Side-chain swaps in a nanobody against 7,8-dihydroneopterin aldolase

The target, 7,8-dihydroneopterin aldolase from Hyphomicrobiales: MIVTRRTIVVRNLEISLSIGIHPHEKAAPQRFLVSVELELDTGPAGASDSIRSTVDYDAICDFIRGLQNEPHIQLQETVAQRVLEFVLSIPGVAAATVETRKPDVFDDCEYVGVTITALKS

The starting binder, a 115-residue nanobody: QVQLQESGGGLVQPGGSLRLSCAASGSISSFSLMGWYRQPPGKQREWVATITSGGRTYYADSVKGRFAISRDNAKNTVYLQMNDLKPEDTAVYYCNAQRGIASSWGQGTQVTVSS

This is the structural model for those sequences.
Amino acid sequence: MIVTRRTIVVRNLEISLSIGIHPHEKAAPQRFLVSVELELDTGPAGASDSIRSTVDYDAICDFIRGLQNEPHIQLQETVAQRVLEFVLSIPGVAAATVETRKPDVFDDCEYVGVTITALKS
Amino acid sequence: QVQLQESGGGLVQPGGSLRLSCAASGSISSFSLMGWYRQPPGKQREWVATITSGGRTYYADSVKGRFAISRDNAKNTVYLQMNDLKPEDTAVYYCNAQRGIASSWGQGTQVTVSS
Repeated sequence: MIVTRRTIVVRNLEISLSIGIHPHEKAAPQRFLVSVELELDTGPAGASDSIRSTVDYDAICDFIRGLQNEPHIQLQETVAQRVLEFVLSIPGVAAATVETRKPDVFDDCEYVGVTITALKS
Repeated sequence: QVQLQESGGGLVQPGGSLRLSCAASGSISSFSLMGWYRQPPGKQREWVATITSGGRTYYADSVKGRFAISRDNAKNTVYLQMNDLKPEDTAVYYCNAQRGIASSWGQGTQVTVSS
């Protein structure tokens, strides 16, 4: 077996976030979903059953949760860029995709969001 | 509820060094993340560095290789050693402690890098 890709996923972590350019968004936080997909450096499948051999996704989730306590953010792109900067700083991560979602913007739309993919430089 | 107090800011010339301290009013060993953020003049607050409860450290690209975060659990203090300071490092620096959804912020300490 040859493993060609390994990823770690945080899917739709929900936070209550002060975000957006509209007056009603500045007045109160809204539901906001953050997803992260991390592409790891390639290696053998199941190379080690060790917590030290894996990415600390608890740190990733707590970093994202911490955004709830920052000053008001204008753009979803800003959130995606901050999360990307953090996760790409993690050793063993080669690339990452961050997706954000505002699920409550429109009654007839599941969400409005952004997706940004970046490589570690 | 833990309270955080930053200290060690000041005026320094480009290329200089400063060490920031963040003293906590209680145990820091239970926080999953401790970190430093900064707010440059007229800009949004930005992430600088993080240290986990397990001692792993992470840095923003703009400071990697120049800044070092560390912690002393016995003193309930987190440090930021800042070397090779540049004018773009001028900001108010904030200490943060994070546990799940709970977060504590300090009041900030001013760092000014000016010739």

The site centres on two helical stretches of the target, around Ala59 to Leu67 and Thr78 to Ser89, and the loops that follow them. The binder's Leu33, Trp47, Thr50 and Tyr58 cover a hydrophobic patch around target Phe63 and Phe86, while CDR3 runs from target Asp62 to Asn69. Numbering is sequential along each chain and follows no antibody scheme.

Structures and binding changes alike are computed for each variant, not measured. Each design is made from, and compared with, the parent sequence, meaning the best so far.

The first design is p.Thr52Ser + p.Ser103Gly. Binder Thr52 in CDR2 grazes target Asp56 and Ala59, and Ser103 in CDR3 rests against target Asn69. With these swaps in place, the binder is predicted to bind far worse. Ser52 finds no lasting partner, Gly103 only brushes Asn69, and the binder's Gln98 and Gly100 release target Asp62. Glycine may loosen CDR3, though the two effects cannot be separated.

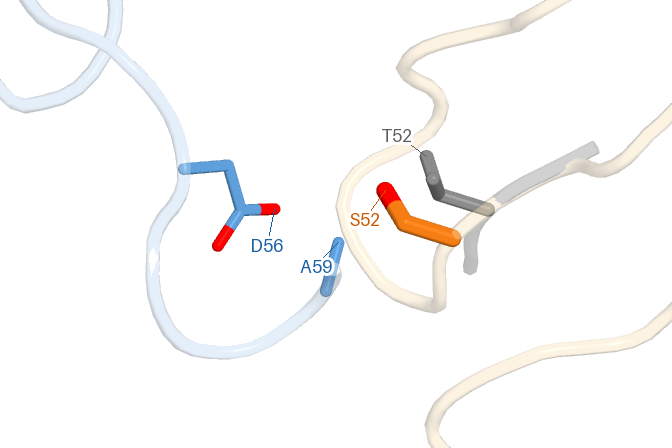
The p.Thr52Ser swap, with the old side chain gray, the new one orange, and target Asp56 and Ala59 blue. The close-ups each come from a single predicted structure, whose polar contacts are dashed; the text counts only contacts that most of the models share.

The swap p.Ser103Asp changes only the serine lying against target Asn69. The variant is expected to bind much less strongly than the parent sequence. It has no reliable placement on the target, so its contacts are unknown. A larger, charged side chain may be hard to accommodate so close to the target surface.

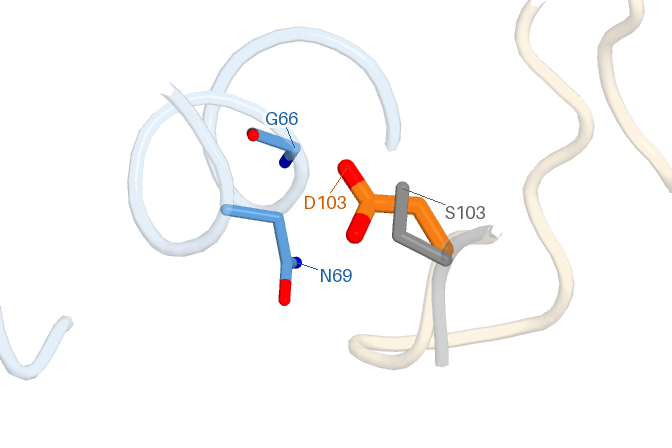
The p.Ser103Asp variant laid onto the parent's pose, beside target Gly66 and Asn69.

In p.Tyr59His + p.Ile101Val, the old CDR2 tyrosine skims target Ser89, and the CDR3 isoleucine hydrogen-bonds through its backbone to target Asn69. The pair yields a binder modelled to grip far less firmly. His59 still skims Ser89, but Val101 lacks the backbone bond, and binder Gln44 loses its bond to target Arg82. Since valine offers the same backbone groups, the loop has perhaps shifted.

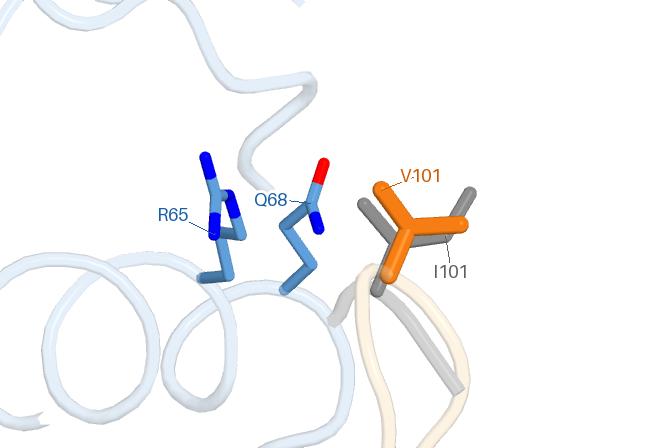
The p.Ile101Val swap near target Arg65 and Gln68.

The design p.Thr50Phe + p.Gly100Pro replaces a CDR2 threonine lying on target Phe86 and a CDR3 glycine whose backbone bonds to target Asp62. It is predicted to be highly detrimental to binding, and no dependable arrangement of the complex emerges. Phenylalanine may crowd the patch, while proline restricts the backbone and has no amide hydrogen to donate. Either could be responsible.

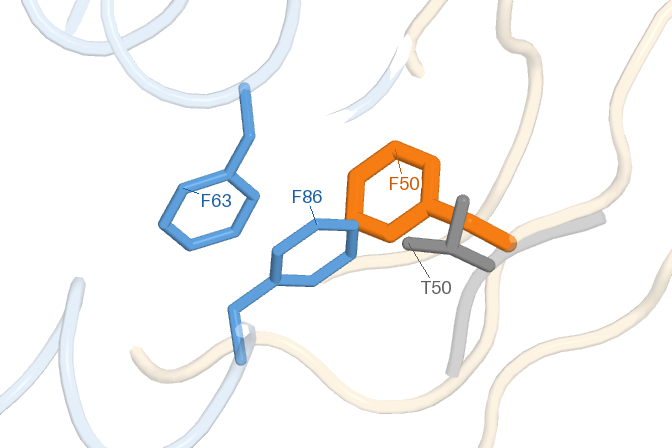
The p.Thr50Phe swap with target Phe63 and Phe86.

With p.Leu33Met + p.Tyr58Asn, both swaps fall at the hydrophobic patch. Leu33 in CDR1 contacts target Ala59, Asp62 and Phe63, and Tyr58 in CDR2 covers target Phe86, Ser89, Ile90 and Pro91. Predicted binding is far worse, and the binder's position becomes uncertain. A small polar amide is probably a poor substitute for a broad ring, although the flexible methionine may contribute.

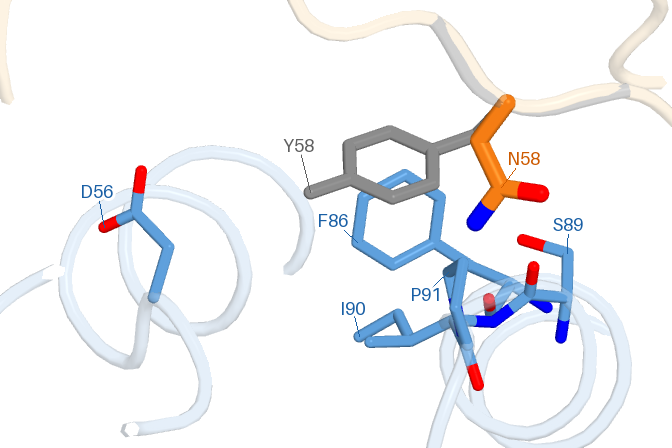
The p.Tyr58Asn swap laid onto the parent's pose, near target Phe86, Ser89, Ile90 and Pro91.

In p.Arg56Asn + p.Arg99Lys, binder Arg56 in CDR2 starts with a hydrogen bond to the backbone of target Arg52, and Arg99 in CDR3 grazes target Asp62. The variant is computed to bind more strongly and becomes the parent sequence. Asn56 has no persistent contact and Lys99 still grazes Asp62, but the binder's framework Arg45 gains a salt bridge to target Glu70. Releasing the CDR2 bond may let the binder settle differently, though neither swap is tested alone.

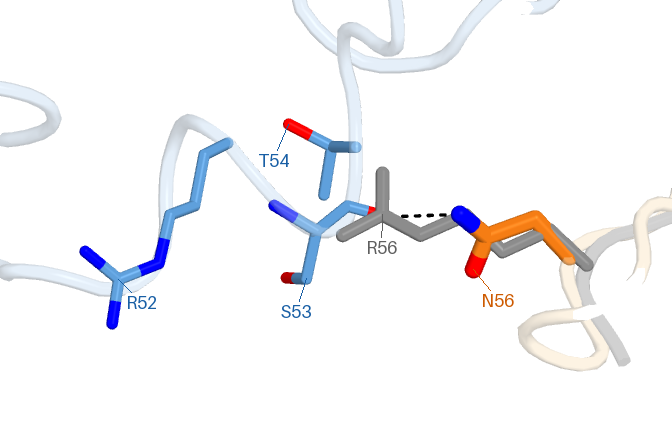
The p.Arg56Asn swap beside target Arg52, Ser53 and Thr54.

The swap p.Gly100Leu adds a side chain where the binder's backbone bonds to target Asp62. It yields a much weaker predicted grip. That bond survives, but binder Gln44 loses target Arg82, and binder Arg45 trades its salt bridge for a backbone bond to Arg82. The loop may need glycine's small size or flexibility, which would also fit the proline design.

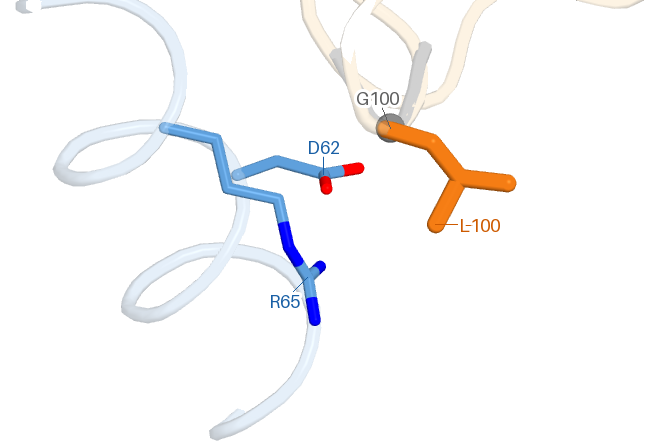
The p.Gly100Leu swap with target Asp62 and Arg65.

The design p.Thr52Tyr + p.Gln98Glu alters a threonine at the edge of target Asp56 and Ala59 and a CDR3 glutamine resting on target Asp62. It is expected to harm binding severely, and the complex cannot be placed with confidence. Glutamate could repel Asp62, and tyrosine could be too bulky for its position.

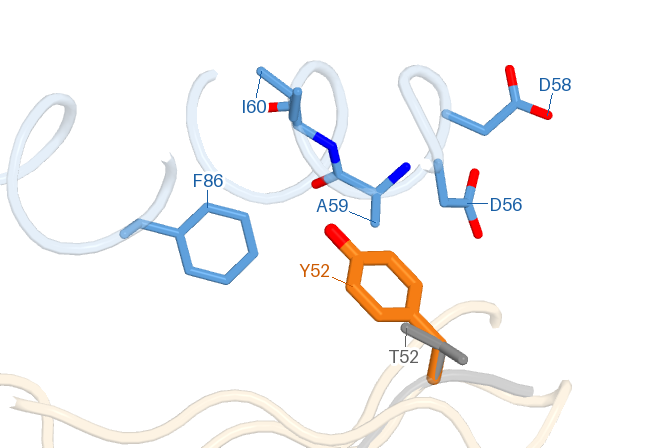
The p.Thr52Tyr swap laid onto the parent's pose, among target Asp56, Asp58, Ala59, Ile60 and Phe86.

The swap p.Ser103Thr adds a methyl group to the serine against target Asn69. With it in place, the binder is predicted to bind worse. Thr103 keeps the contact and even adds a hydrogen bond to Asn69, so the contacts do not explain the loss. Space here may be tight for a branched side chain.

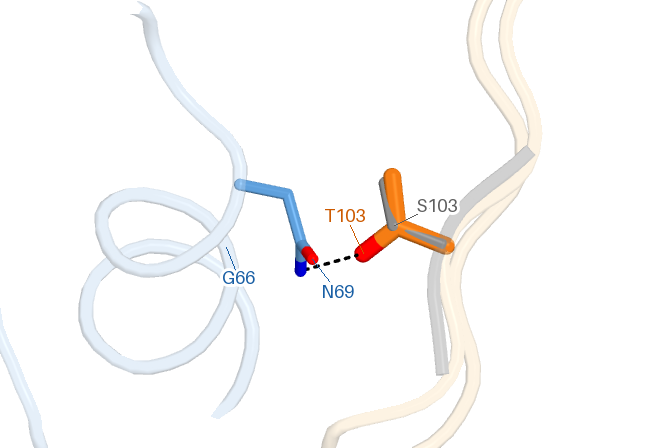
The p.Ser103Thr swap beside target Gly66 and Asn69.

In p.Ile101Tyr, the outgoing isoleucine now only brushes target Arg65, Gln68 and Asn69. The variant is modelled to bind more strongly and is carried forward as the parent sequence. Tyr101 lies against target Ile15, Arg65 and Gln68 and hydrogen-bonds to the backbone of target Glu14, while binder Ser103 gains a bond to Asn69. The longer aromatic side chain seems to reach surface that isoleucine and valine cannot.

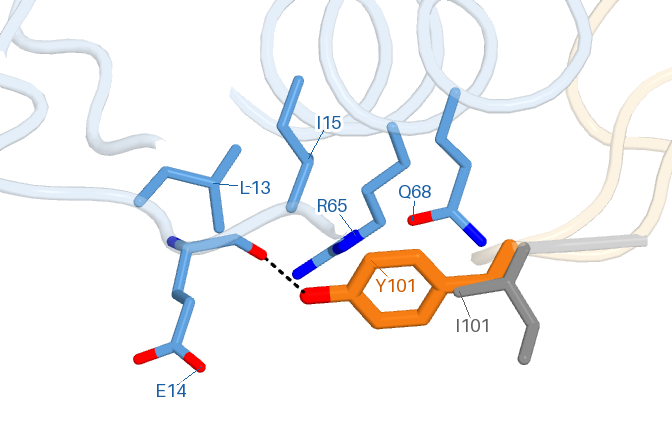
The p.Ile101Tyr swap with target Leu13, Glu14, Ile15, Arg65 and Gln68.

The design p.Gly54Glu + p.Ser103Ala changes a CDR2 glycine with no regular partner and the serine bonded to target Asn69. It yields a binder expected to grip about as firmly, and the parent sequence stays. Ala103 touches Asn69 without the bond, Glu54 sits near the like charge of target Asp56, and the salt bridge from binder Arg45 disappears. The serine hydroxyl appears dispensable, though opposing effects could be cancelling.

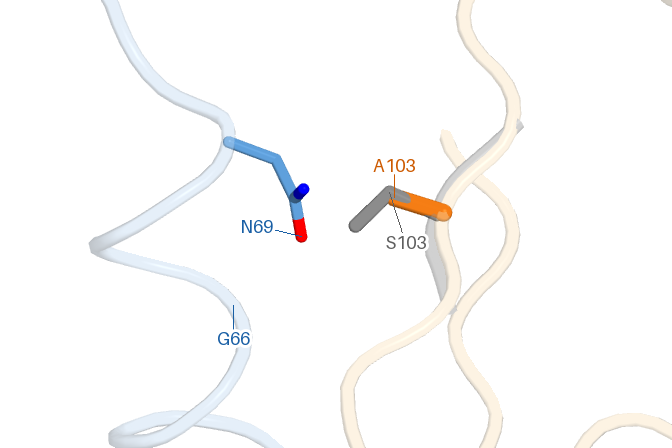
The p.Ser103Ala swap near target Gly66 and Asn69.

The swap p.Ala102Asp falls at a CDR3 position that makes no sustained contact with the target. It is predicted to be detrimental to binding. Asp102 makes none either, leaving no direct explanation. An effect on loop shape or overall charge is possible.

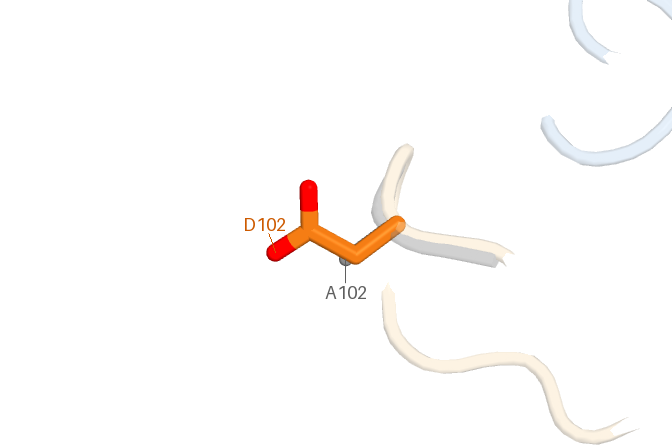
The p.Ala102Asp swap, with no target residue close enough to draw.

In p.Thr52Leu + p.Tyr101Phe, the threonine grazes target Ala59, while the tyrosine bonds to target Glu14 and contacts Ile15, Arg65 and Gln68. With both swaps, computed binding is worse. Leu52 settles against Ala59, but Phe101 keeps only Arg65 and Gln68, and several polar contacts elsewhere rearrange. The missing hydroxyl plausibly matters, although leucine may share the blame.

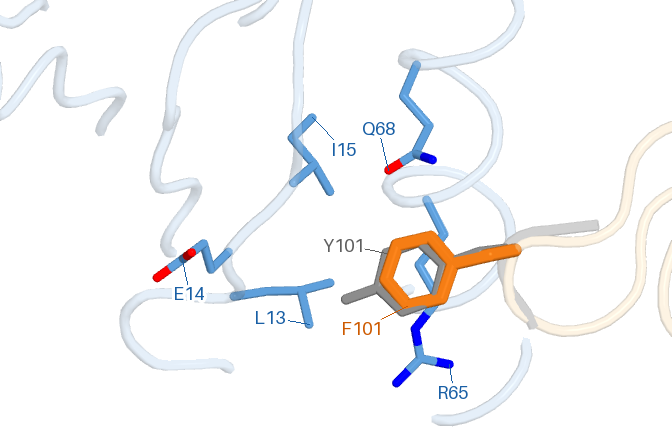
The p.Tyr101Phe swap among target Leu13, Glu14, Ile15, Arg65 and Gln68.

The design p.Gln98Val + p.Ser103Ala replaces the glutamine on target Asp62 and the serine bonded to target Asn69. The variant is predicted to bind more strongly and becomes the parent sequence. Val98 contacts target Asp62 and Arg65. Ala103 fits against target Gly66 and Gln68 and bonds through its backbone to Asn69, and binder Asn96 gains a bond to the Gly66 backbone. Smaller nonpolar side chains may let CDR3 lie closer to the helix, outweighing losses that include the binder's Gln44 bond and Arg45 salt bridge. Neither swap is isolated, so the credit belongs to the pair.

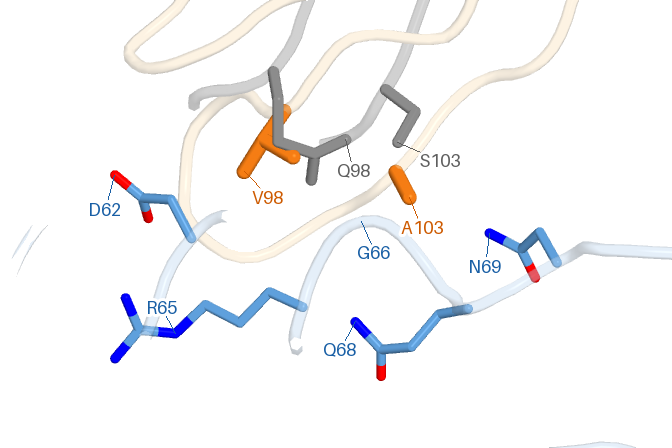
The p.Gln98Val + p.Ser103Ala swaps with target Asp62, Arg65, Gly66, Gln68 and Asn69.

The swap p.Leu33Phe puts a ring in place of the leucine resting on target Asp62 and Phe63. It yields a far weaker modelled grip, with no trustworthy binding geometry. Hydrophobicity alone seems insufficient here, and the space may suit leucine's particular shape.

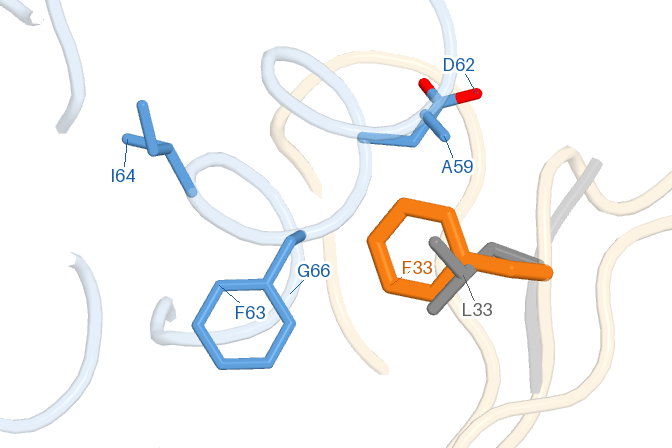
The p.Leu33Phe variant laid onto the parent's pose, near target Ala59, Asp62, Phe63 and Gly66.

With p.Ala103Leu, the change falls on the alanine next to target Gly66, Gln68 and Asn69. It is expected to be very damaging to binding, and the binder's placement is unresolved. Leucine probably holds the loop away from the helix, in keeping with the aspartate and threonine results.

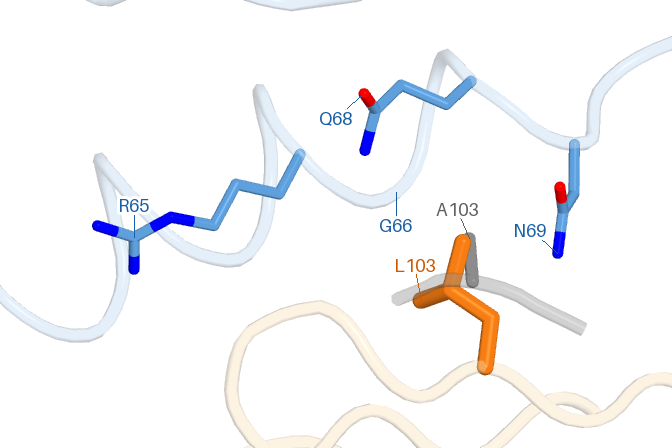
The p.Ala103Leu swap beside target Arg65, Gly66, Gln68 and Asn69.

The swap p.Leu33Tyr brings a more polar ring to the leucine's position on target Asp62 and Phe63. With it, the binder is predicted to bind far worse, and no contacts can be assigned reliably. As with phenylalanine, and perhaps methionine, a mismatch in shape is the likely cause.

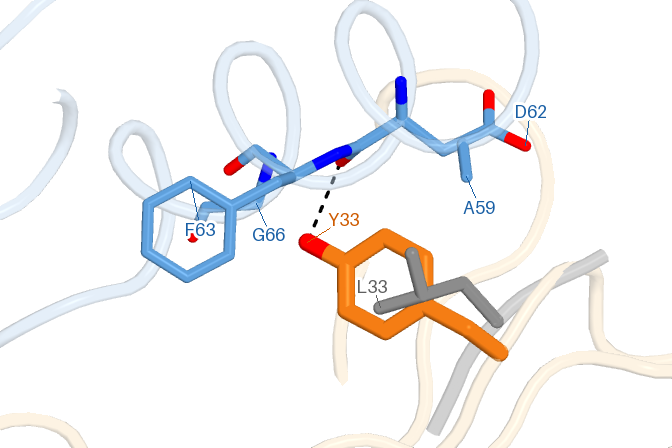
The p.Leu33Tyr swap with target Ala59, Asp62, Phe63 and Gly66.

In p.Tyr59Phe, the CDR2 tyrosine that skims target Ser89 loses its hydroxyl. The variant is computed to bind about as strongly as the parent sequence, which is retained. Phe59 makes the same glancing contact, suggesting that the hydroxyl adds little.

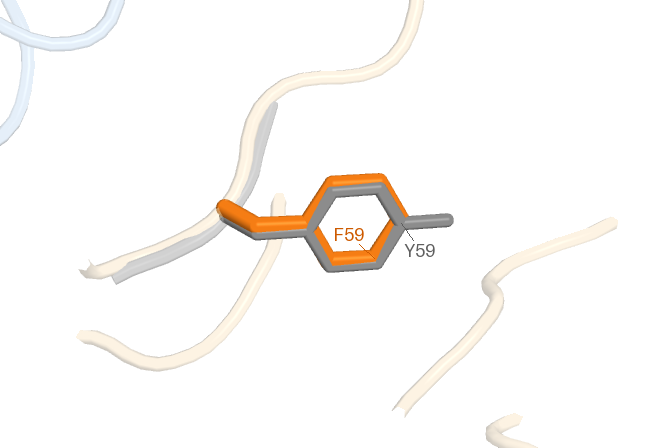
The p.Tyr59Phe swap, with no target residue near enough to show.

The best design overall carries p.Arg56Asn + p.Gln98Val + p.Arg99Lys + p.Ile101Tyr + p.Ser103Ala. It is predicted to bind far better than the starting binder, with a confidently modelled interface.

Its sequence is: QVQLQESGGGLVQPGGSLRLSCAASGSISSFSLMGWYRQPPGKQREWVATITSGGNTYYADSVKGRFAISRDNAKNTVYLQMNDLKPEDTAVYYCNAVKGYAASWGQGTQVTVSS

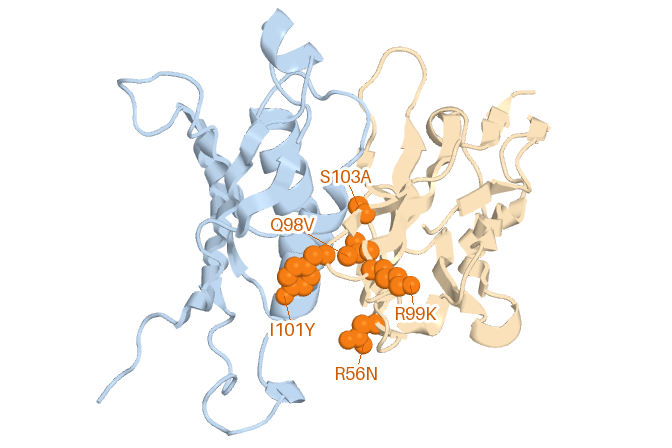
The whole final complex, with the target pale blue, the binder pale orange and the side chains that differ from the start as orange spheres.

The predictions favor a binder that covers target Phe63 and Phe86 with leucine at 33, tryptophan at 47, threonine at 50 and tyrosine at 58. Around this patch, binder Ser32 bonds to target Asp62, binder Arg45 meets target Glu70, Pro71 and Arg82, and binder Trp105 lies along target Gln68 to Glu70. Asparagine at 56 and lysine at 99 are favored as a pair, although neither makes much contact.

In CDR3, the predictions favor a close fit to the target from Asp62 to Asn69, with Asn96 bonding to the target backbone, compact Val98 paired with Ala103, and glycine kept at 100. Position 101 benefits from a large side chain, tyrosine, which in the final complex holds target Arg65 and Gln68 without its earlier bond to Glu14. The swaps to avoid are aromatic rings at 33, leucine at 100, aspartate at 102 and side chains larger than serine at 103. Paired swaps also cast doubt, less directly, on bulk at 50, loss of the ring at 58 and an acid at 98 beside target Asp62.